A phenylalanine on a strand of the bacterial cell shape determination protein CcmA stands at the centre of our site, where a 65-residue minibinder meets it with both a strand and a helix.

The target sequence: MAQNTAPAQTPISGPSIVAPLPTPSSRSPELNALLGKGSQFEGKLIFEGTVRIDGKFSGEIISTDQLIVGEGAEVKANVKVGTMTCLGDYQGDATASKAIELKAPAKVRGNLTTASIVIDRGVFFDGTCKMDTGSGPIPAKK

The starting binder: SDDDDSFFLELIPKPSGNPRMERRMMRFQRRFNRRFRRMSRRERERGFARFFREMDKMYKEMKRS

Modelled complex:
Amino acid sequence: MAQNTAPAQTPISGPSIVAPLPTPSSRSPELNALLGKGSQFEGKLIFEGTVRIDGKFSGEIISTDQLIVGEGAEVKANVKVGTMTCLGDYQGDATASKAIELKAPAKVRGNLTTASIVIDRGVFFDGTCKMDTGSGPIPAKK
Amino acid sequence: SDDDDSFFLELIPKPSGNPRMERRMMRFQRRFNRRFRRMSRRERERGFARFFREMDKMYKEMKRS
């Protein structure tokens, strides 16, 4: 004679406690302004803070802060920023008072002027790079 | 010295396709450029993110029409 059928309402997890998920919010919600893929604009961008471009842009870009050219972006512009990081296609003249960093698979054509530059392996670069040193060779005298 | 152009956004969508949408974008940008001068730096950074998000939305709408 069947007495009772207990419904199996056991805990789903095994006896081990849930492993603590490393949810490192160190990637804080930094407010990167983002021009998205599939958009194409022409004009002037004079901004503060960090802006990332993932789409197509042509014209002028001016900031005291940071510009990021995302992978797959196409940017044809004169750029004057504090820091520029490029992972996409860039054509133009860029001046970055602090630093320029080119990361694979970036393709960059043009003239770069900056205090510091880093070019990773696998970057295509066709142009000139001038680093402002402030002093040149002293002419010899007899 | 009487001009304050620390922030200036003038974006024209390409290719052109809808004069009404372009006019809406122009108004939005003009409003943004005026209001932003009075905000704190944090508010300006949030504003740029919203600005680009809105411009992307309008661009997609223009493309669908």

Every structure and binding outcome here comes from a computational prediction, and none from measurement.

That phenylalanine is target F41, surrounded by binder L11, P13, M55 and Y59. The binder's strand pairs with the backbone of target Q40, E42, K44 and I46, while its second helix covers neighbouring side chains. Each candidate carries mutations in the incumbent, our best binder so far.

Problem. Take K to H at position 14 and R to N at position 44. K14 bonds to the backbone of target Q40 and forms a salt bridge with target E42; R44 forms another with target E48. How would you characterise the predicted effect on binding?

Solution. Very unfavourable. The candidate cannot be placed on the target with confidence. Two largely neutral side chains probably forfeit both salt bridges, though we cannot apportion the loss.

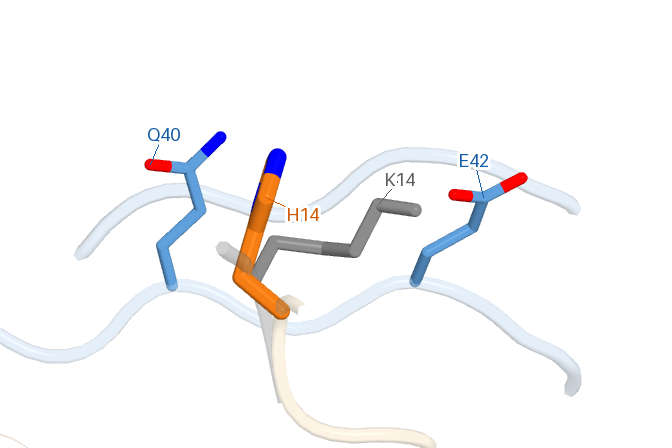
K to H at position 14, overlaid on the earlier pose, with the old side chain gray, the new orange, and target Q40 and E42 blue. The close-ups each come from a single predicted structure, whose polar contacts are dashed; the description keeps to bonds found in a majority of the models.

Problem. Our budget covers only candidates predicted to bind better. Does K to R at position 63, where the lysine grazes target G38, qualify?

Solution. It doesn't; predicted binding is flat, and the incumbent stays. Arginine grazes the same glycine, so these two positive side chains appear interchangeable here.

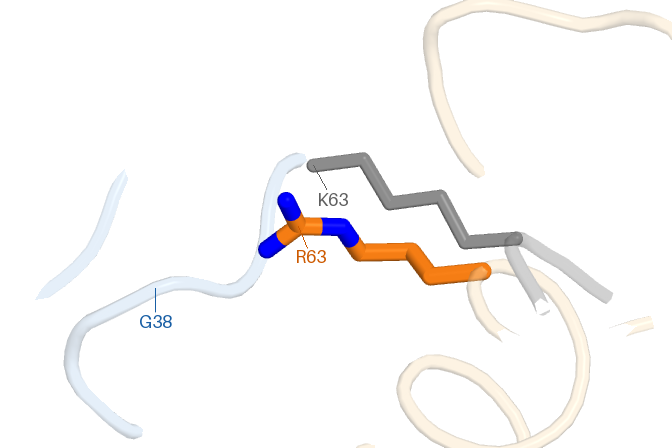
K to R at position 63, beside target G38.

Problem. Consider P to S at position 13, F to I at position 52 and D to L at position 56. P13 rests on target F41, F52 covers target A33, L34, L45 and V51, and D56 hydrogen-bonds to target G36 and S39. Is this expected to enhance or reduce affinity?

Solution. It is expected to reduce it greatly, and no reliable pose emerges. Leucine's side chain cannot hydrogen-bond and the other mutations remove packing surface, so any of them could contribute.

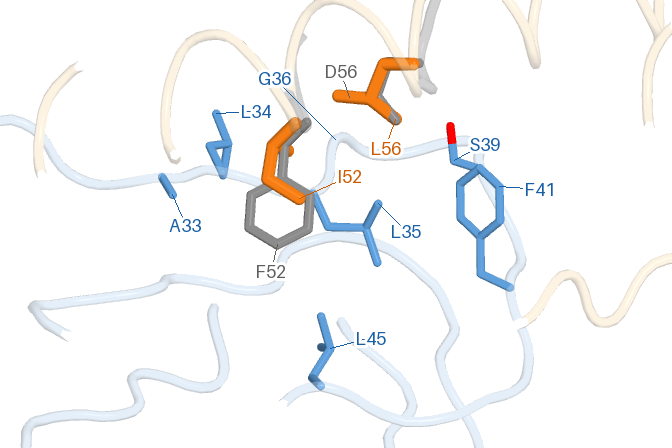
F to I at position 52 and D to L at position 56, overlaid on the earlier pose near target L34, G36, S39 and L45.

Problem. Binder M25, in the first helix, only brushes target F41. Does M to N at position 25 weaken predicted binding?

Solution. Yes, severely, leaving the pose uncertain. So faint a contact hardly explains this; perhaps methionine supports the binder's own fold in a way that short, polar asparagine cannot.

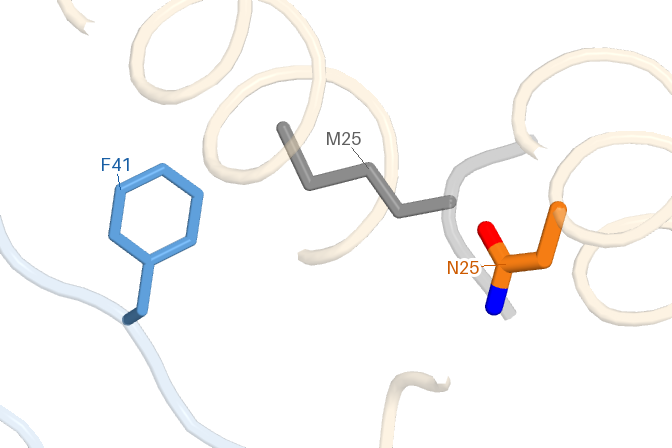
M to N at position 25, beside target F41.

Problem. Binder Y59 lies across target S39, Q40 and F41. Characterise the effect of Y to T at position 59.

Solution. Unfavourable: modelled binding suffers badly, with no convincing placement. Threonine is probably too short to cover that stretch, and its branching suits a helix poorly.

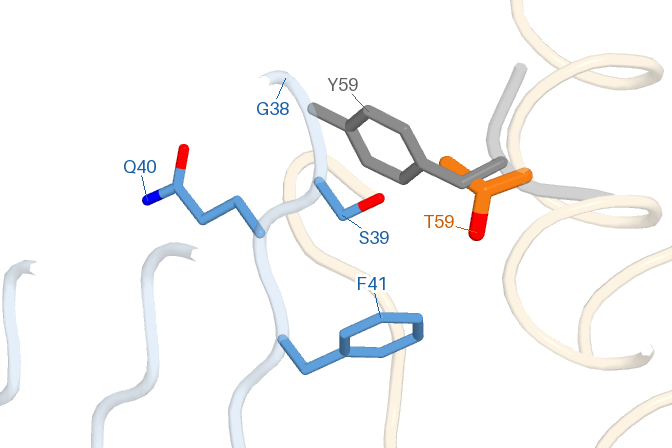
Y to T at position 59, with target S39, Q40 and F41.

Problem. Binder S6, in the loop before the strand, skims target I46. Does S to G at position 6 qualify for our budget?

Solution. It qualifies; predicted binding goes up, and this becomes the incumbent. The contact remains marginal and offers no explanation, although a more flexible loop might help the strand settle.

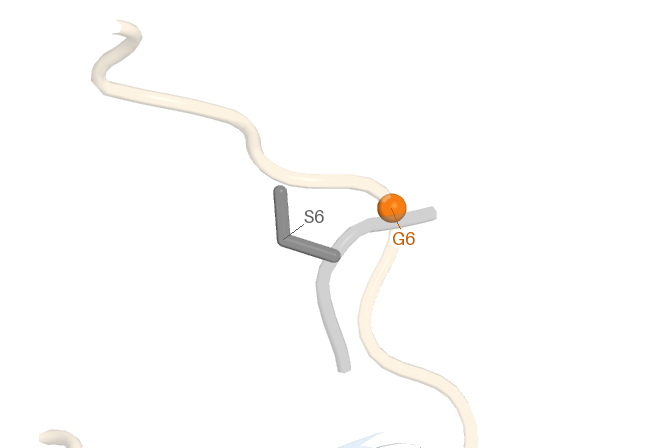
S to G at position 6, with no target residue near enough to draw.

Problem. Binder F8 leans on target K44 and I46 and pairs with the latter's backbone. Is F to G at position 8 expected to enhance or reduce affinity?

Solution. It is expected to reduce it. The backbone bond survives, but the ring's packing goes, and binder L11 leaves target L45. Strand pairing seems to need side-chain support.

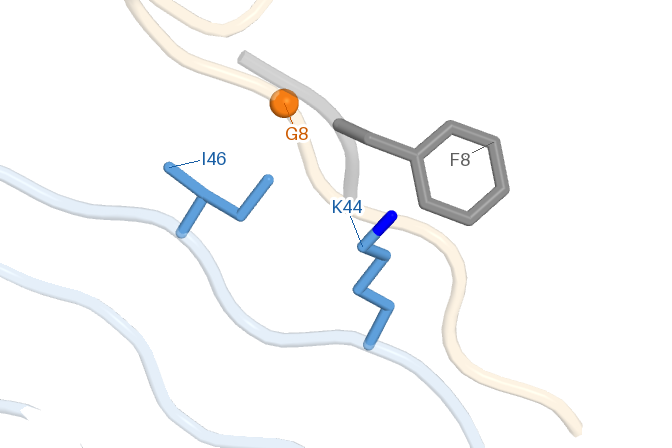
F to G at position 8, with target K44 and I46.

Problem. Try P to G at position 15, E to R at position 45 and D to N at position 56. Of these, only D56 steadily engages the target, at G36 and S39. Is the candidate a weaker binder in the model?

Solution. Yes, far weaker. R45 gains a salt bridge to target E30, but N56 merely skims target A33 and L34, and binder F7 leaves target E48. The lost hydrogen bonds may matter, but no mutation is isolated.

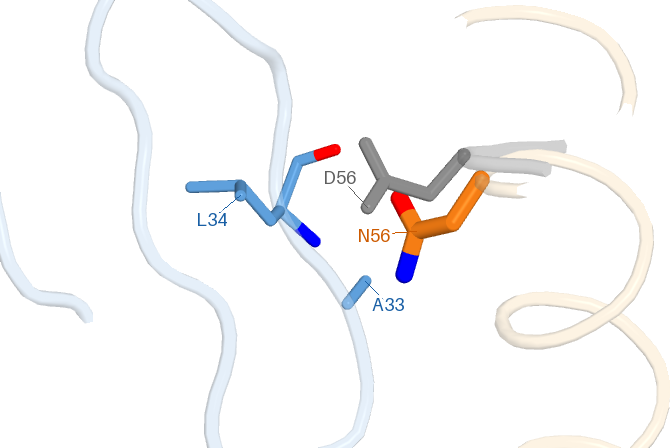
D to N at position 56 near target A33 and L34, with the old binder overlaid on the new pose.

Problem. Characterise D to N at position 2, A to P at position 49 and F to L at position 52. D2 has no lasting contact, A49 meets target N32, and F52 sits against target A33, L35 and L45.

Solution. Strongly unfavourable for predicted binding. P49 still meets target N32, while L52 contacts target A33, L34 and V51. Proline may distort the helix, or leucine may fill this hydrophobic patch less well.

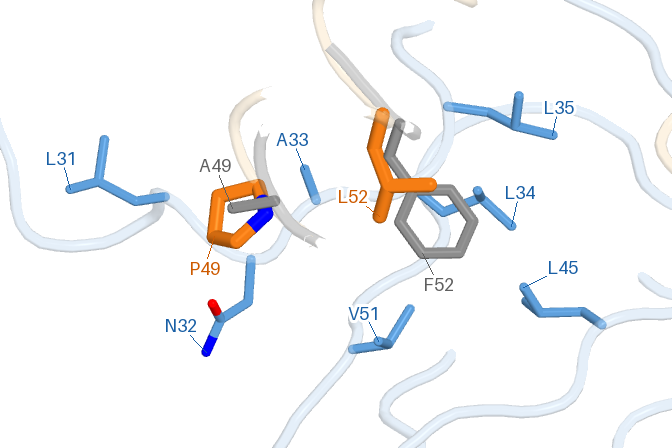
F to L at position 52 and A to P at position 49, with target N32, A33, L34, L45 and V51.

Problem. Binder I12 pairs with the backbone of target E42. Does I to N at position 12 earn a place in the budget?

Solution. It doesn't; computed binding falls steeply. The backbone bond persists, so the contacts leave this unexplained. Isoleucine favours strands much more than asparagine does, and may hold this one in shape.

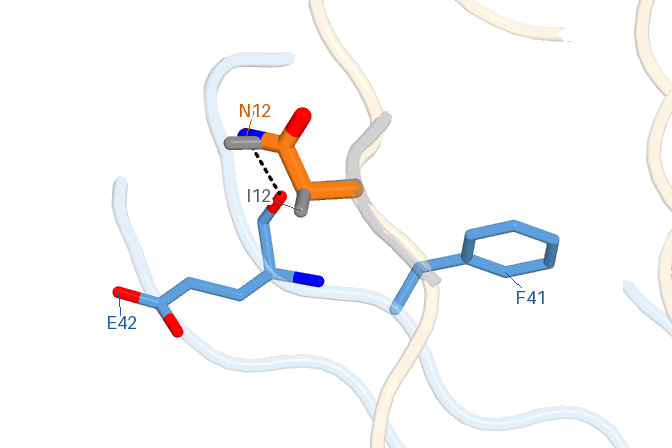
I to N at position 12, with target F41 and E42.

Problem. Now take E to Q at position 10 and R to K at position 44. E10 pairs with the backbone of target K44, and binder R44 bridges to target E48. Should we expect enhanced or reduced affinity?

Solution. Expect it much reduced. The strand slips two residues along: binder F8, Q10 and I12 now pair with target E48, I46 and K44. The new lysine lies against target L31, without the salt bridge. Even conservative mutations can apparently upset the register.

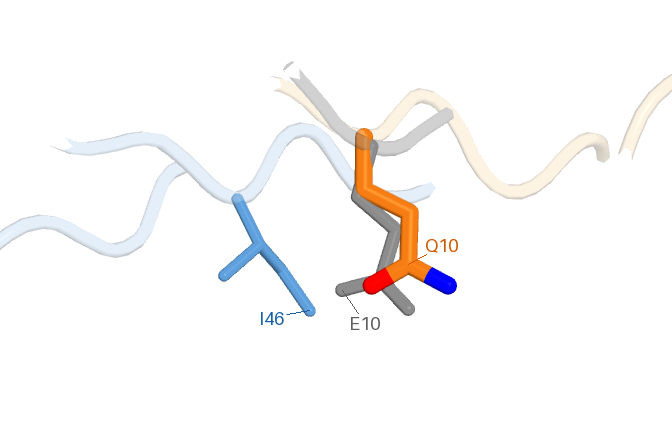
E to Q at position 10 near target I46, with the old binder overlaid on the new pose.

Problem. Binder F8 covers target K44 and I46, and binder K63 grazes target G38. Does F to W at position 8 with K to R at position 63 weaken modelled binding?

Solution. Yes, greatly. The binder moves, W8 hydrogen-bonds to target E48, and pairing with target Q40, E42 and K44 disappears. Since the arginine alone was neutral earlier, bulky tryptophan is the likelier cause.

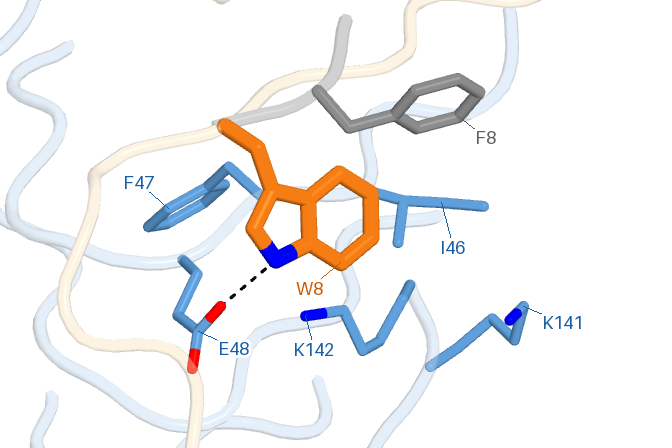
F to W at position 8 near target I46, F47 and E48, with the old binder overlaid on the new pose.

Problem. Characterise F to L at position 52 with D to N at position 56. The ring contacts target A33, L35 and L45; the aspartate bonds to target G36 and S39.

Solution. Unfavourable: predicted binding suffers heavily. In a displaced pose, L52 retains only target L35, N56 turns to target S39 and Q40, and pairing with target K44 and I46 breaks. The ring may anchor the helix, though either mutation could be responsible.

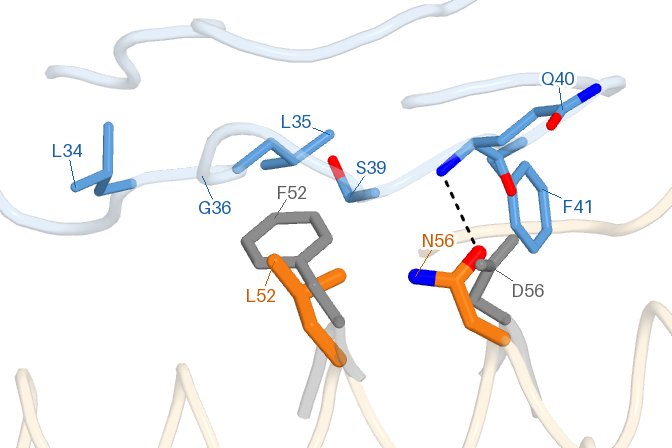
F to L at position 52 and D to N at position 56 near target L35, S39 and Q40, with the old binder overlaid on the new pose.

Problem. Consider D to H at position 4, L to V at position 9 and D to N at position 56. D4 has no stable contact, L9 touches target L45 and F47, and D56 bonds to target G36 and S39. Does this qualify for funding?

Solution. It does; predicted binding rises, and all three mutations enter the incumbent. H4 reaches target I46 and I62, V9 only brushes target K44 and L45, and N56 bonds to the backbone of target L34 and G36. An amide can both donate and accept hydrogen bonds, which may suit that loop, but N56 also appears in two losing candidates, so the credit stays unassigned.

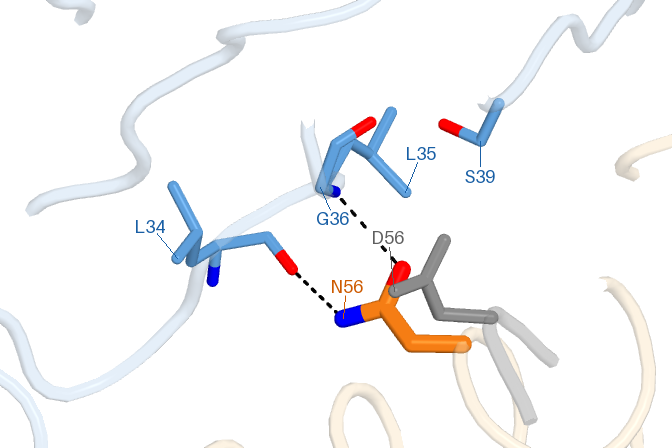
D to N at position 56, with target L34, L35, G36 and S39.

Problem. Binder E45 skims target N32, and binder F48 rests on target F47. Is E to R at position 45 with F to Q at position 48 expected to enhance or reduce affinity?

Solution. It is expected to enhance it, and both are carried forward. R45 has no steady partner, while Q48 lies against target E48 and bonds to its backbone; binder F36 also meets that glutamate. A polar side chain and less negative charge may suit this acidic spot, though the mutations are not separated.

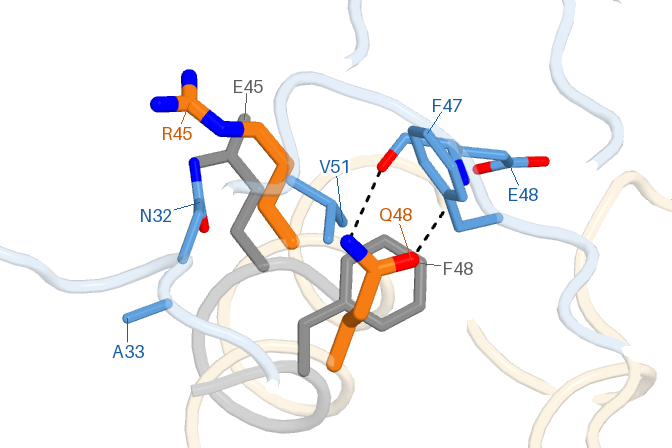
F to Q at position 48 and E to R at position 45, with target N32, F47 and E48.

Problem. Combine F to G at position 8, whose ring covers target K44 and I46, with R to K at position 44, whose charge pairs with target E48. Is the binder predicted to be weaker?

Solution. Yes, much weaker. Lysine keeps the salt bridge and glycine the backbone bond to target I46, so suspicion falls on the missing ring.

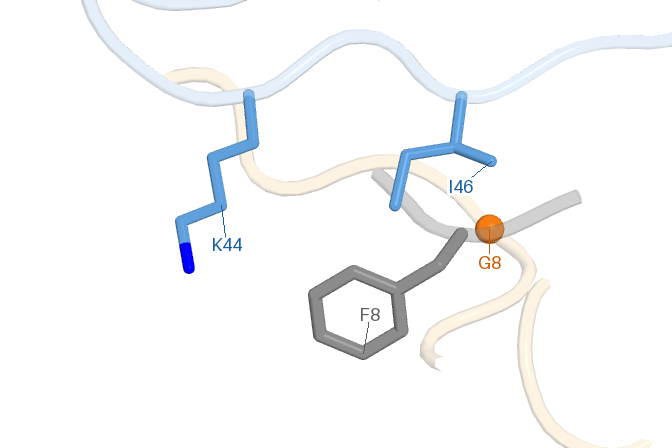
F to G at position 8, beside target K44 and I46.

Problem. Characterise F to G at position 8 alone in this incumbent, where the ring still lies over target K44 and I46.

Solution. Very unfavourable for computed binding. The backbone bond remains, but the ring's contacts vanish and binder M25 leaves target F41. Glycine suffices for a large loss without the lysine, probably by removing packing and loosening the strand.

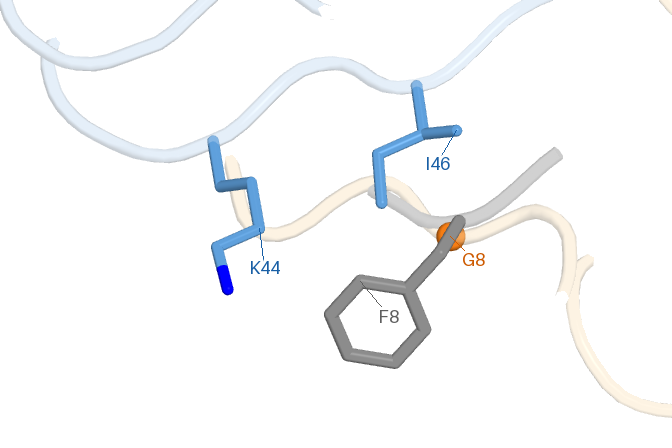
F to G at position 8, shown against target K44 and I46.

Problem. Binder Y59 now touches target S39 and F41 and bonds to the backbone of target Q40. Does Y to L at position 59 merit our budget?

Solution. It doesn't; predicted binding drops sharply. Leucine keeps only target F41, suggesting that hydrophobicity cannot replace tyrosine's reach and hydroxyl.

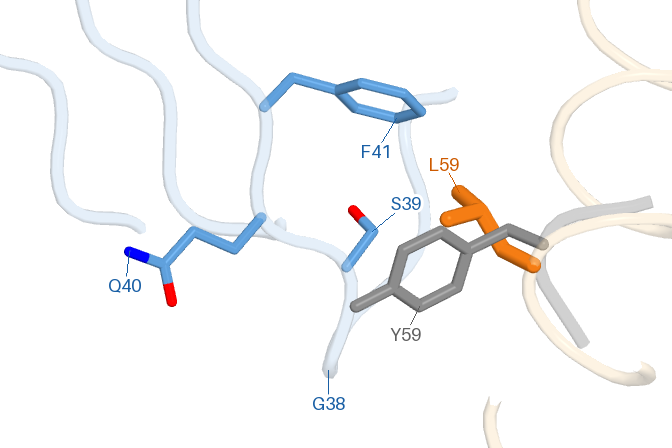
Y to L at position 59, with target S39, Q40 and F41.

Problem. Binder Q48 and Y59 hydrogen-bond to the backbone of target E48 and Q40 respectively. Is Q to I at position 48 with Y to V at position 59 expected to enhance or reduce affinity?

Solution. It is expected to reduce it greatly. Binder I48 scarcely reaches target E48, V59 touches target S39 and F41, and binder F52 leaves target L45. Neither new side chain can hydrogen-bond, which plausibly contributes.

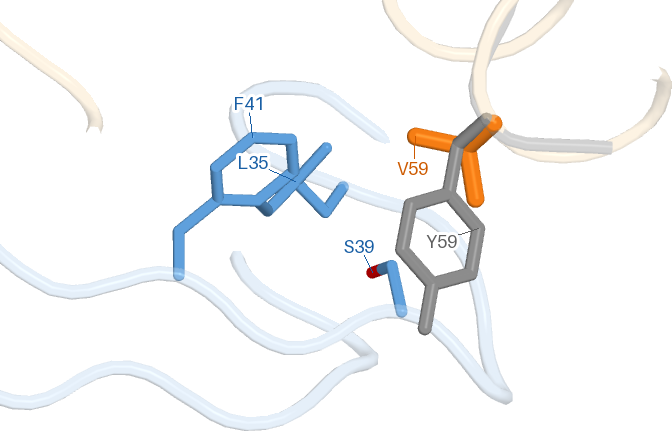
Y to V at position 59 near target L35, S39 and F41, with the old binder overlaid on the new pose.

The best design is therefore the incumbent carrying H4, G6, V9, R45, Q48 and N56. Its interface is confidently modelled, and it is predicted to bind far better than the start.

Its sequence: SDDHDGFFVELIPKPSGNPRMERRMMRFQRRFNRRFRRMSRRERRRGQARFFREMNKMYKEMKRS

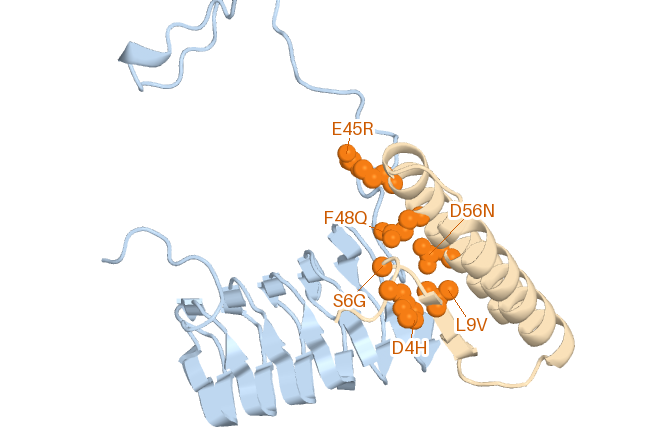
The final complex, with the target pale blue, the binder pale orange and side chains that differ from the start as orange spheres.

What, then, does CcmA want? The predictions favour a strand held in register, with binder positions 8, 10, 12 and 14 paired to target I46, K44, E42 and Q40. They favour phenylalanine at position 8 and strand-forming isoleucine at 12. Around target F41 they favour a hydrophobic enclosure of binder L11, P13, M25, M55 and Y59, with single mutations supporting methionine at 25 and tyrosine at 59.

Evidence from combined mutations is less certain. It points to an aromatic ring at binder position 52 over target L34, L45 and V51, positive side chains at 14 and 44 facing target E42 and E48, and amides at 48 and 56 bonding to the backbone of the target's loops. A flexible glycine is favoured at position 6, before the strand. The predictions discourage glycine, and probably tryptophan, at 8, asparagine at 12 or 25, smaller side chains at 59, and combinations that slide the strand out of register.